# Editing a nanobody against archaeal translation initiation factor 1A

The surface that this nanobody covered on archaeal translation initiation factor 1A comprised a helix near the C-terminus, the loop following it, and loops from earlier in the chain. All structures and outcomes here were computed, so every effect on binding is a prediction rather than a measurement.

Target sequence: MPKKKYKSHEVIEIKDVRVPIEGEVLGVVERMVGNDKLVVNCTDGKTRLARIRGKFKKKVWIRNGDIVLVAPWDFQDDRADIVWRYNEGEVKWLKSRGYLSGLNV

Starting nanobody: QVQLAESGGGLVQPGGSLRLSCSASGGTFKYILMGWYRQAPGKQRELVASILGANPRNTNYADSVKGRFTISRDNVEKRVYLEMNNLKPEDTAVYYCNANYRGKDYWGQGTQVTVSS

Modelled complex:
């Protein structure tokens, strides 16, 4: 009987998906509002006006519906800085672990 | 560092119920994704349920346990629970509490759940 060859698994690169630490929260971009600002609905149930800072905005294109990591301001919790934008693979990982539970994404 | 301690495992008949409990210490609890995994002999460890600390109503379940299992957390006592109802022989496994904190997974030592007629 001929032996069936099993396809070897392609080596899957383990990606370190950035997760929230103290002072950070995940969210979905609801809409852009101009002047490098956007409305983000966050996993803690809050909506924040977030800003895109200098070098970050030159490197990353952010659209409505993107999953982002934000850092709320210490003394104004309804404002935040964008600190990361997730790609499709990272979003799938976040969903699979339950990090995006409660967001309509 | 996060430290986890599980309890509540045991032997039950099919259709029975158990409640697993996990206490967590260390870290800032509201940033911790908490979960329950299980591993049956000869199988890979699989996610059973998870709950996001930032919003405790945010829950995720494996399809095989939906409607039968409920994960919850008590942010004051820093505990996570798994209420297991209508247990079936295929639920037999070692159950592990999990915390994903700062991207690192922390595990308890496991508690055996055996469903046998």
């Amino acid at each position: 009987m001929p032996k069936k060859k099993y396809k070897s698994h392609e080596v899957i690169e383990i990606k370190d998906v950035r997760v929230p630490i103290e002072g950070e929260v995940l969210g979905v971009v609801e809409r852009m509002v101009g002047n490098d600002k956007l409305v983000v609905n966050c996993t803690d149930g809050k909506t924040r006006l977030a800003r895109i800072r200098g070098k970050f905005k030159k490197k990353v294109w952010i659209r409505n519906g993107d999953i982002v990591l934000v850092a709320p301001w210490d003394f104004q919790d309804d404002r935040a800085d964008i600190v990361w934008r997730y790609n499709e693979g990272e979003v799938k990982w976040l969903k699979s672990r339950g990090y995006l539970s409660g967001l309509n994404v | 560092q996060v430290q986890l301690a599980e309890s509540g495992g045991g032997l039950v008949q099919p259709g029975g119920s158990l409640r697993l409990s996990c206490s967590a210490s260390g870290g800032t609890f509201k940033y911790i994704l908490m979960g329950w995994y299980r591993q049956a002999p000869g199988k890979q460890r699989e996610l059973v349920a998870s709950i996001l600390g930032a919003n405790p109503r945010n829950t995720n379940y494996a399809d095989s346990v939906k409607g039968r299992f409920t994960i919850s957390r008590d942010n004051v006592e820093k505990r996570v629970y798994l209420e297991m109802n209508n247990l079936k022989p295929e639920d037999t496994a070692v159950y592990y509490c999990n915390a994903n904190y700062r991207g690192k997974d922390y595990w308890g030592q496991g508690t055996q759940v055996t469903v046998s007629s």

Residues are numbered sequentially along each chain, without an antibody numbering scheme. In the starting model, the target's helical Arg97 was surrounded by the binder's Leu33, Tyr37, Ser50, Asn98 and Asp105, while the target's Tyr99 lay against the binder's Leu33, Leu52 and Asn100. The binder's Tyr31 covered the target's Ile21 and Glu22. Each round edited the current lead, initially this design, and was compared with it.

## Round 1: Asn98→Glu

With Asn98→Glu on the binder, predicted binding fell sharply. This CDR3 asparagine had hydrogen-bonded to the target's Arg97. Glutamate might seem a natural partner for arginine, but the variant could not be placed reliably on the target. The binder's Asp105 already paired with that arginine, and a second, longer acid may have crowded the site.

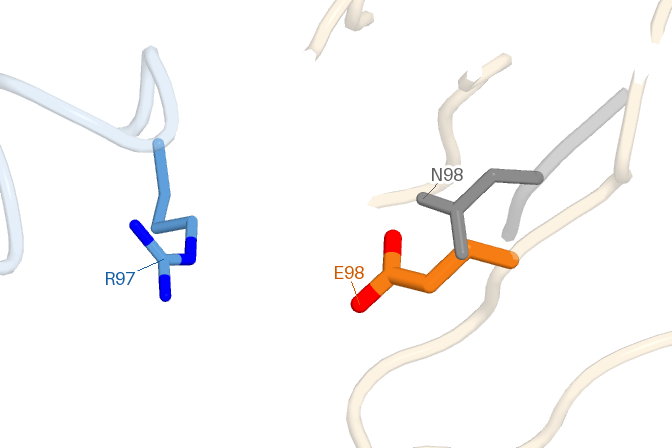
Asn98→Glu beside the target's Arg97, with the old side chain in gray, the new one in orange and the target in blue. Each close-up shows one of several predicted models, with close polar atoms joined by dashes; the text follows the consensus of the predictions, so the two can differ.

## Round 2: Asn55→Glu/Asn58→Ser

With Asn55→Glu/Asn58→Ser, the binder was predicted to grip the target far less well. In CDR2, Asn55 had only grazed the target's Thr43, whereas Asn58 had hydrogen-bonded to its backbone. No dependable complex emerged, and the effects of the added charge and the shortened side chain could not be separated.

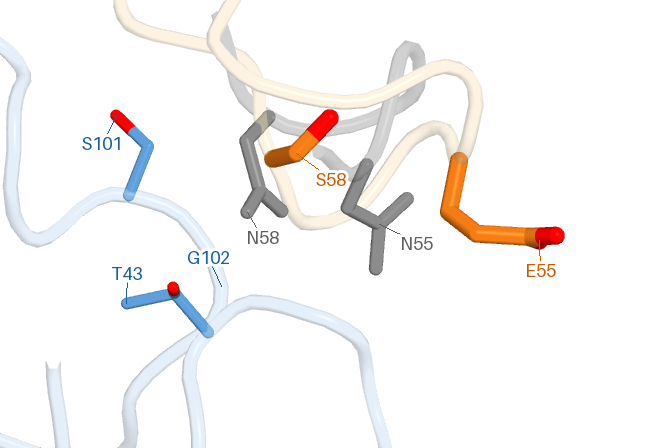
Asn55→Glu/Asn58→Ser with the target's Thr43, Ser101 and Gly102.

## Round 3: Asn100→Asp

Modeling Asn100→Asp suggested much poorer binding. The CDR3 asparagine had both rested against the target's Tyr99 and hydrogen-bonded to it, and the variant's position was uncertain. Aspartate has nearly the same shape, but is charged and cannot donate a side-chain hydrogen bond. Either difference could have been costly beside an aromatic ring.

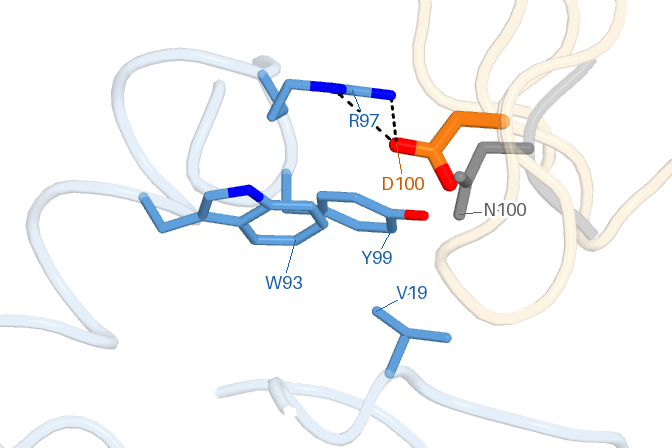
Asn100→Asp with the target's Val19, Trp93, Arg97 and Tyr99.

## Round 4: Asn58→Tyr

Binding was computed for Asn58→Tyr, which hurt it severely. A large ring replaced the small amide that had reached the backbone of the target's Thr43, and no convincing arrangement was found. Bulk may have been the difficulty, although no contacts were available to confirm this.

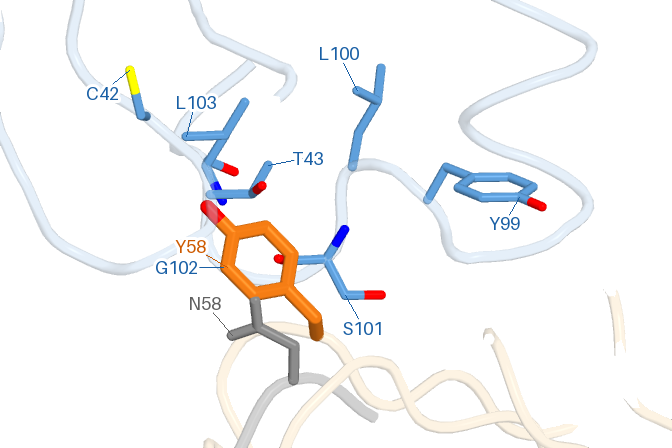
Asn58→Tyr laid onto the earlier design's pose, near the target's Cys42, Thr43 and Tyr99 through Leu103.

## Round 5: Met34→Phe/Asn55→Ser

The binder was changed by Met34→Phe/Asn55→Ser, and its predicted binding was impaired. Met34 in CDR1 had made no lasting contact with the target, and Asn55 had merely brushed the target's Thr43, yet the modeled complex became unreliable. The contacts did not explain the loss. Position 34 usually faces a nanobody's core, so an indirect effect was possible.

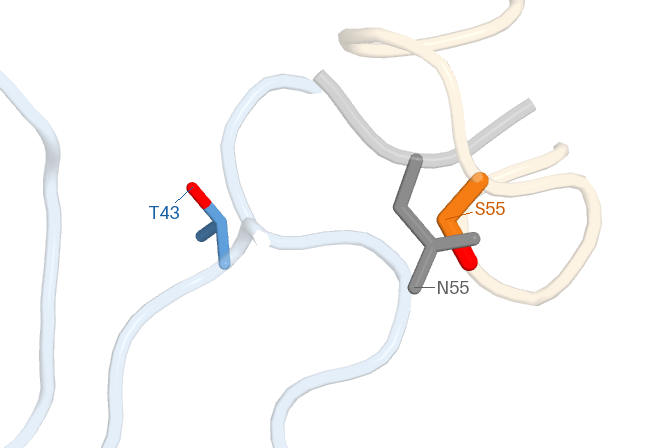
Asn55→Ser laid onto the earlier design's pose, beside the target's Thr43.

## Round 6: Ser50→Arg

The edit modeled next was Ser50→Arg, and it appeared to impair binding greatly. The CDR2 serine had hydrogen-bonded to the backbone of the target's Arg97, whereas the variant found no credible placement. A long, positive side chain probably fitted badly so close to the target's backbone and its own arginine.

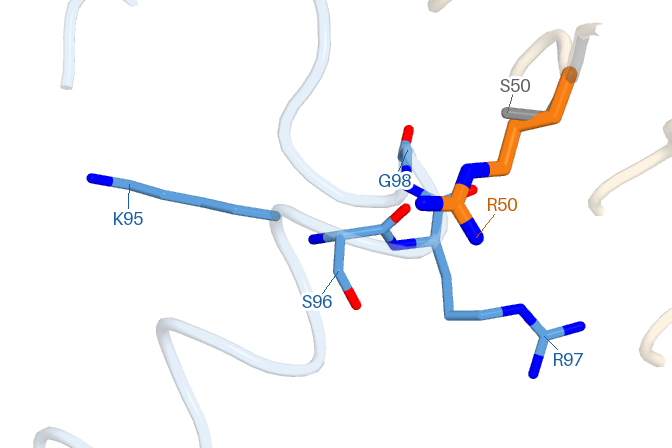
Ser50→Arg laid onto the earlier design's pose, against the target's Lys95, Ser96, Arg97 and Gly98.

## Round 7: Leu52→Phe

With Leu52→Phe on the binder, predicted binding rose. The CDR2 leucine had lain against the target's Tyr99, and phenylalanine kept that contact while also reaching the target's Pro20. Its broader nonpolar face plausibly bridged the two loops. The binder's Asn58 lost its hydrogen bond to the backbone of the target's Thr43, so that bond was apparently dispensable. This variant became the current lead.

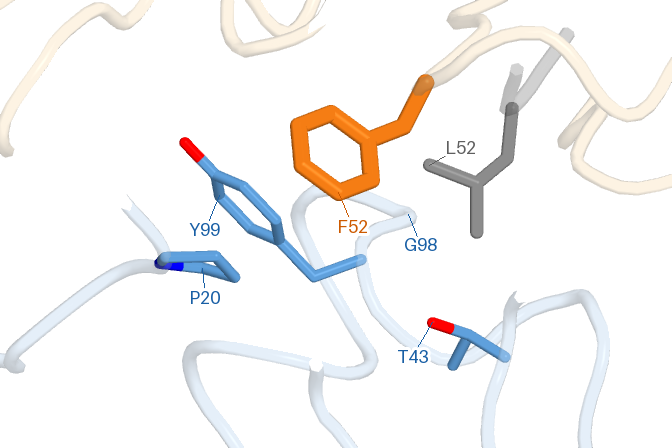
Leu52→Phe with the target's Pro20, Thr43, Gly98 and Tyr99.

## Round 8: Ser50→Arg/Tyr106→Phe

With Ser50→Arg/Tyr106→Phe, the binder was expected to hold the target much more weakly. Ser50's bond to the backbone of the target's Arg97 was again at stake, while Tyr106 in CDR3 had made no persistent contact. The complex could not be modeled with confidence. Round 6 made arginine the likelier cause, although the edit at 106 was never tested alone.

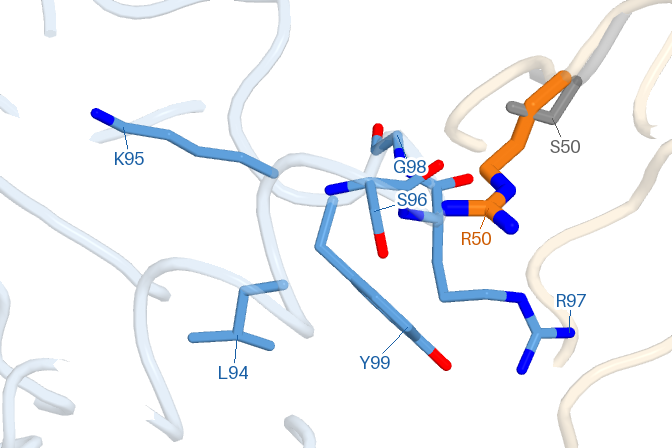
Ser50→Arg laid onto the earlier design's pose, alongside the target's Leu94 through Tyr99.

## Round 9: Gly53→His

Modeling Gly53→His suggested far poorer binding. Neither residue at this CDR2 position touched the target consistently. Elsewhere, the binder's Asn100 gained contact with the target's Trp93, but hydrogen bonds were lost from the binder's Thr28, Tyr31 and Asn98 to the target's Glu22, Gly23 backbone and Arg97, respectively. Next to Phe52, histidine seemed to shift the interface without finding a partner of its own.

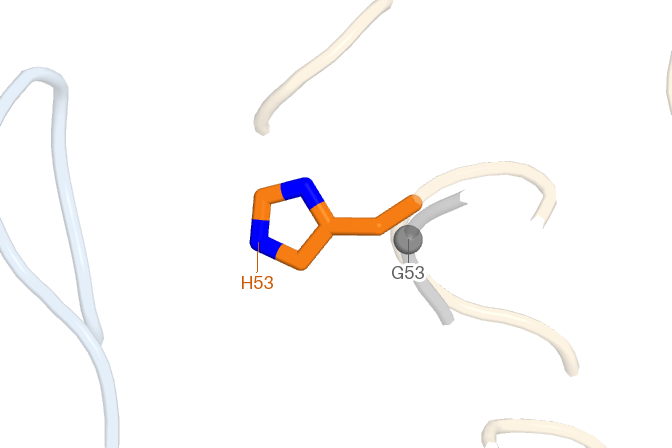
Gly53→His, with no target residue close enough to be drawn.

## Round 10: Asn100→His

Binding was computed for Asn100→His, which helped it greatly. Histidine preserved asparagine's hydrogen bond to the target's Tyr99 and its packing against Arg97 and Tyr99, and extended to the target's Val19 and Trp93. The binder's Arg102 also gained a salt bridge with the target's Glu22. Unlike aspartate, the imidazole ring can donate a hydrogen bond and offers a broad, largely neutral surface, which probably suited this aromatic patch. The current lead now carried Phe52 and His100.

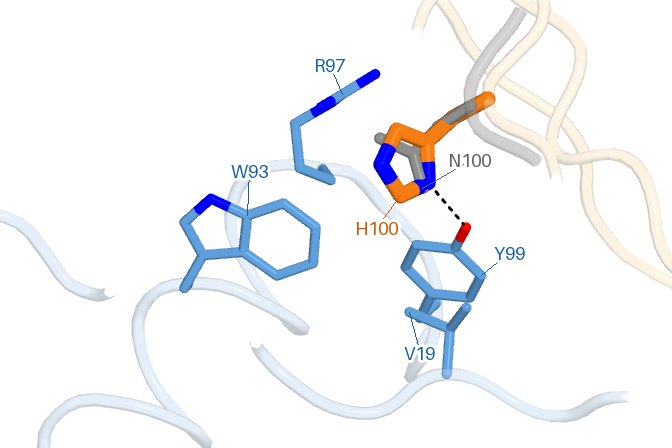
Asn100→His among the target's Val19, Trp93, Arg97 and Tyr99.

## Round 11: Asp105→Glu

The binder was changed by Asp105→Glu, and a large predicted impairment followed. The CDR3 aspartate had formed a salt bridge with the target's Arg97. Glutamate retained the charge, yet yielded no trustworthy complex, suggesting that one extra methylene misplaced the carboxylate.

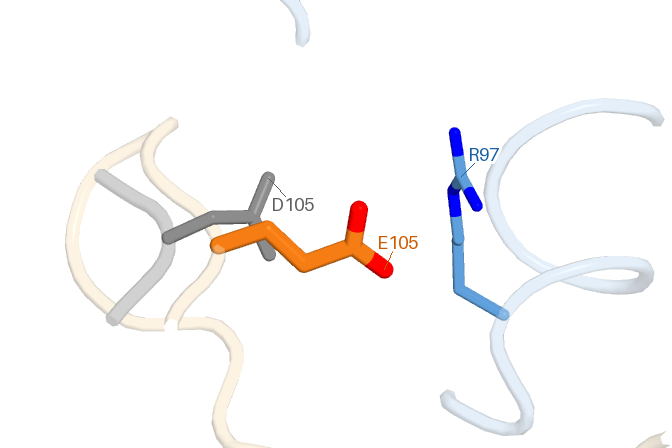
Asp105→Glu beside the target's Arg97.

## Round 12: Phe52→Met

Phe52→Met was modeled next, and it appeared to weaken binding substantially. Methionine still met the target's Tyr99 but no longer reached Pro20. The binder's Asn58 exchanged a hydrogen bond to the backbone of the target's Ser101 for one to that of Thr43, and the binder's Thr28 and Arg102 lost their polar links to the target's Glu22. With glycine at 53, nothing seemed to compensate for the missing ring.

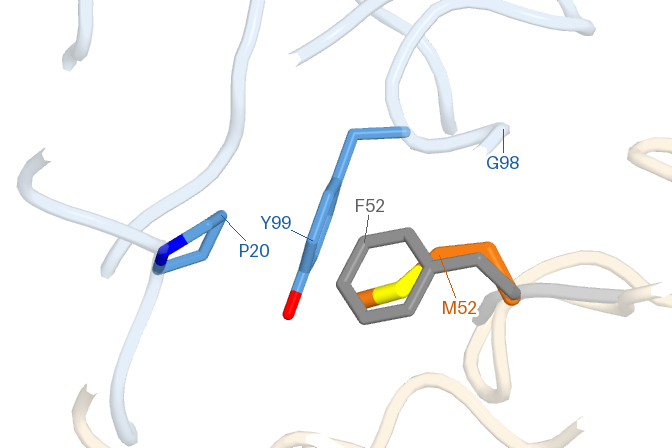
Phe52→Met with the target's Pro20, Gly98 and Tyr99.

## Round 13: Tyr31→Phe/Arg102→Lys

With Tyr31→Phe/Arg102→Lys on the binder, predicted binding dropped steeply. In CDR1, phenylalanine still covered the target's Pro20, Ile21 and Glu22 but, lacking a hydroxyl, lost the hydrogen bond to the Gly23 backbone. In CDR3, lysine stayed against the target's Ile21 without reproducing the salt bridge to Glu22. The binder's Thr28 also lost its bond to the target's Glu22, and His100 its contact with Val19. Either edit, or both, could have been responsible.

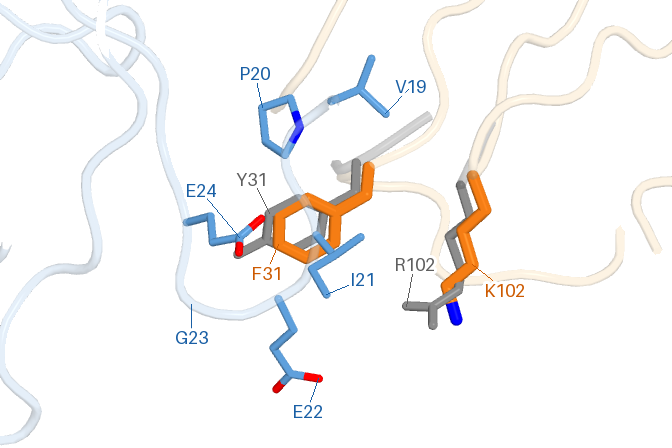
Tyr31→Phe/Arg102→Lys along the target's Val19 through Glu24.

## Round 14: Tyr101→Arg

With Tyr101→Arg, the binder was predicted to grip the target far worse. This CDR3 tyrosine had touched the target's Glu22 only lightly. Arginine offered a complementary charge, but the variant's placement was doubtful, and so faint an original contact did not account for the result.

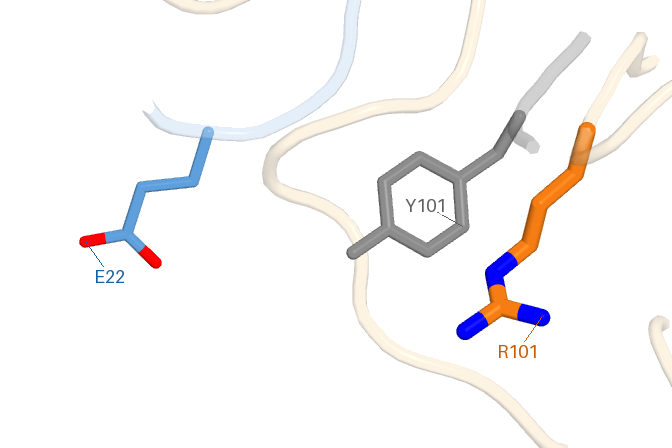
Tyr101→Arg near the target's Glu22.

## Round 15: Phe52→Met/Gly53→His

Modeling Phe52→Met/Gly53→His suggested better binding. Methionine again kept the target's Tyr99 and gave up Pro20, as did the binder's Tyr31. Where glycine had made no steady contact, histidine now hydrogen-bonded to the target's Thr43 and lay against Thr43 and Asp44. The binder's Arg57 gained packing and a main-chain hydrogen bond with the target's Gly102, and its Thr28 settled against the target's Glu22.

Each edit alone had been strongly unfavorable, although His53 had been tested before His100 was present. The flexible methionine may have allowed histidine to reach the target where phenylalanine had not. Both edits entered the current lead.

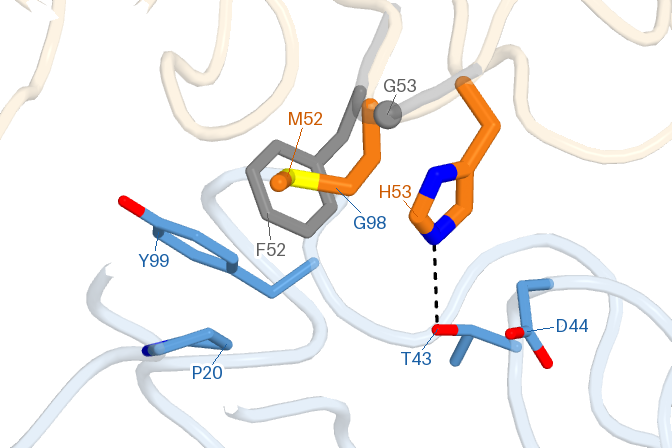
Phe52→Met/Gly53→His with the target's Pro20, Thr43, Asp44, Gly98 and Tyr99.

## Round 16: Arg102→Glu

Binding was computed for Arg102→Glu, which hurt it badly. The arginine had rested on the target's Ile21 and formed a salt bridge with Glu22, and without it no reliable complex was obtained. Reversing the charge probably turned that attraction into repulsion.

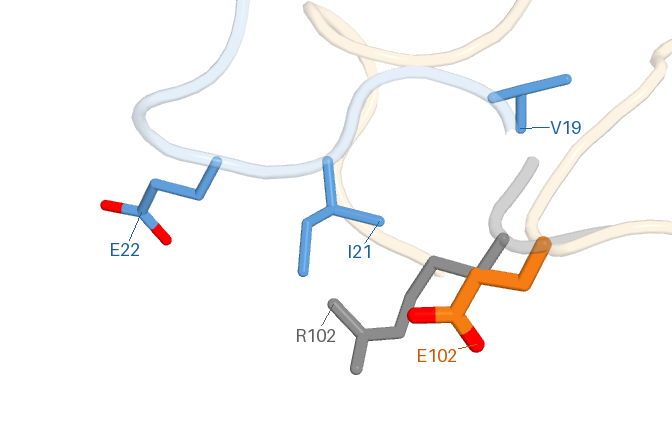
Arg102→Glu with the target's Val19, Ile21 and Glu22.

## The final design and what the target favored

The best design came from round 15 and carried Leu52→Met/Gly53→His/Asn100→His relative to the start. Its modeled interface was confident, and it was predicted to bind far better than the starting nanobody.

Final nanobody: QVQLAESGGGLVQPGGSLRLSCSASGGTFKYILMGWYRQAPGKQRELVASIMHANPRNTNYADSVKGRFTISRDNVEKRVYLEMNNLKPEDTAVYYCNAHYRGKDYWGQGTQVTVSS

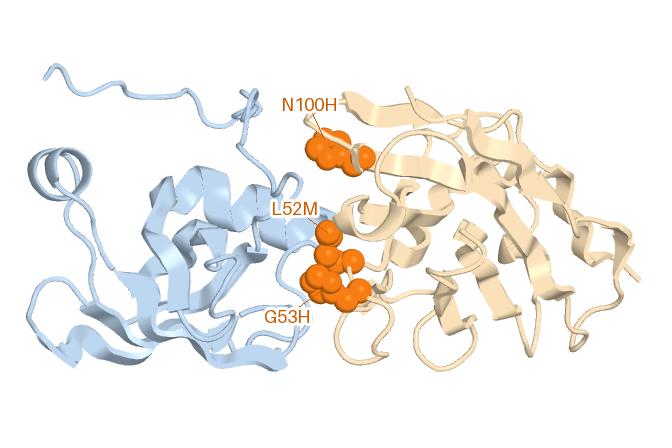
The whole final complex, with the target in pale blue, the binder in pale orange and the side chains that differ from the start as orange spheres.

The predictions favored short polar side chains around the target's Arg97: serine at binder position 50, asparagine at 98 and aspartate at 105, supported by the framework's Tyr37. The target's Tyr99 was best served by nonpolar packing from binder positions 33 and 52 and by histidine at 100, which also reached the target's Val19 and Trp93. Along the target's Ile21 to Gly23, the preferred binder kept the hydroxyl-bearing Thr28, Tyr31 and Tyr101 and the positive Arg102.

Binder positions 52 and 53 were best chosen together. Phenylalanine suited a neighboring glycine, but methionine with histidine fared better, engaging the target's Thr43 and Asp44 while the binder's Arg57 and Asn58 bonded to nearby target backbone. The predictions disfavored arginine at binder positions 50 and 101, tyrosine at 58, glutamate at 98, 102 and 105, and aspartate at 100. On this surface, a complementary charge was not enough, and side-chain length and neighboring residues appeared to matter as well.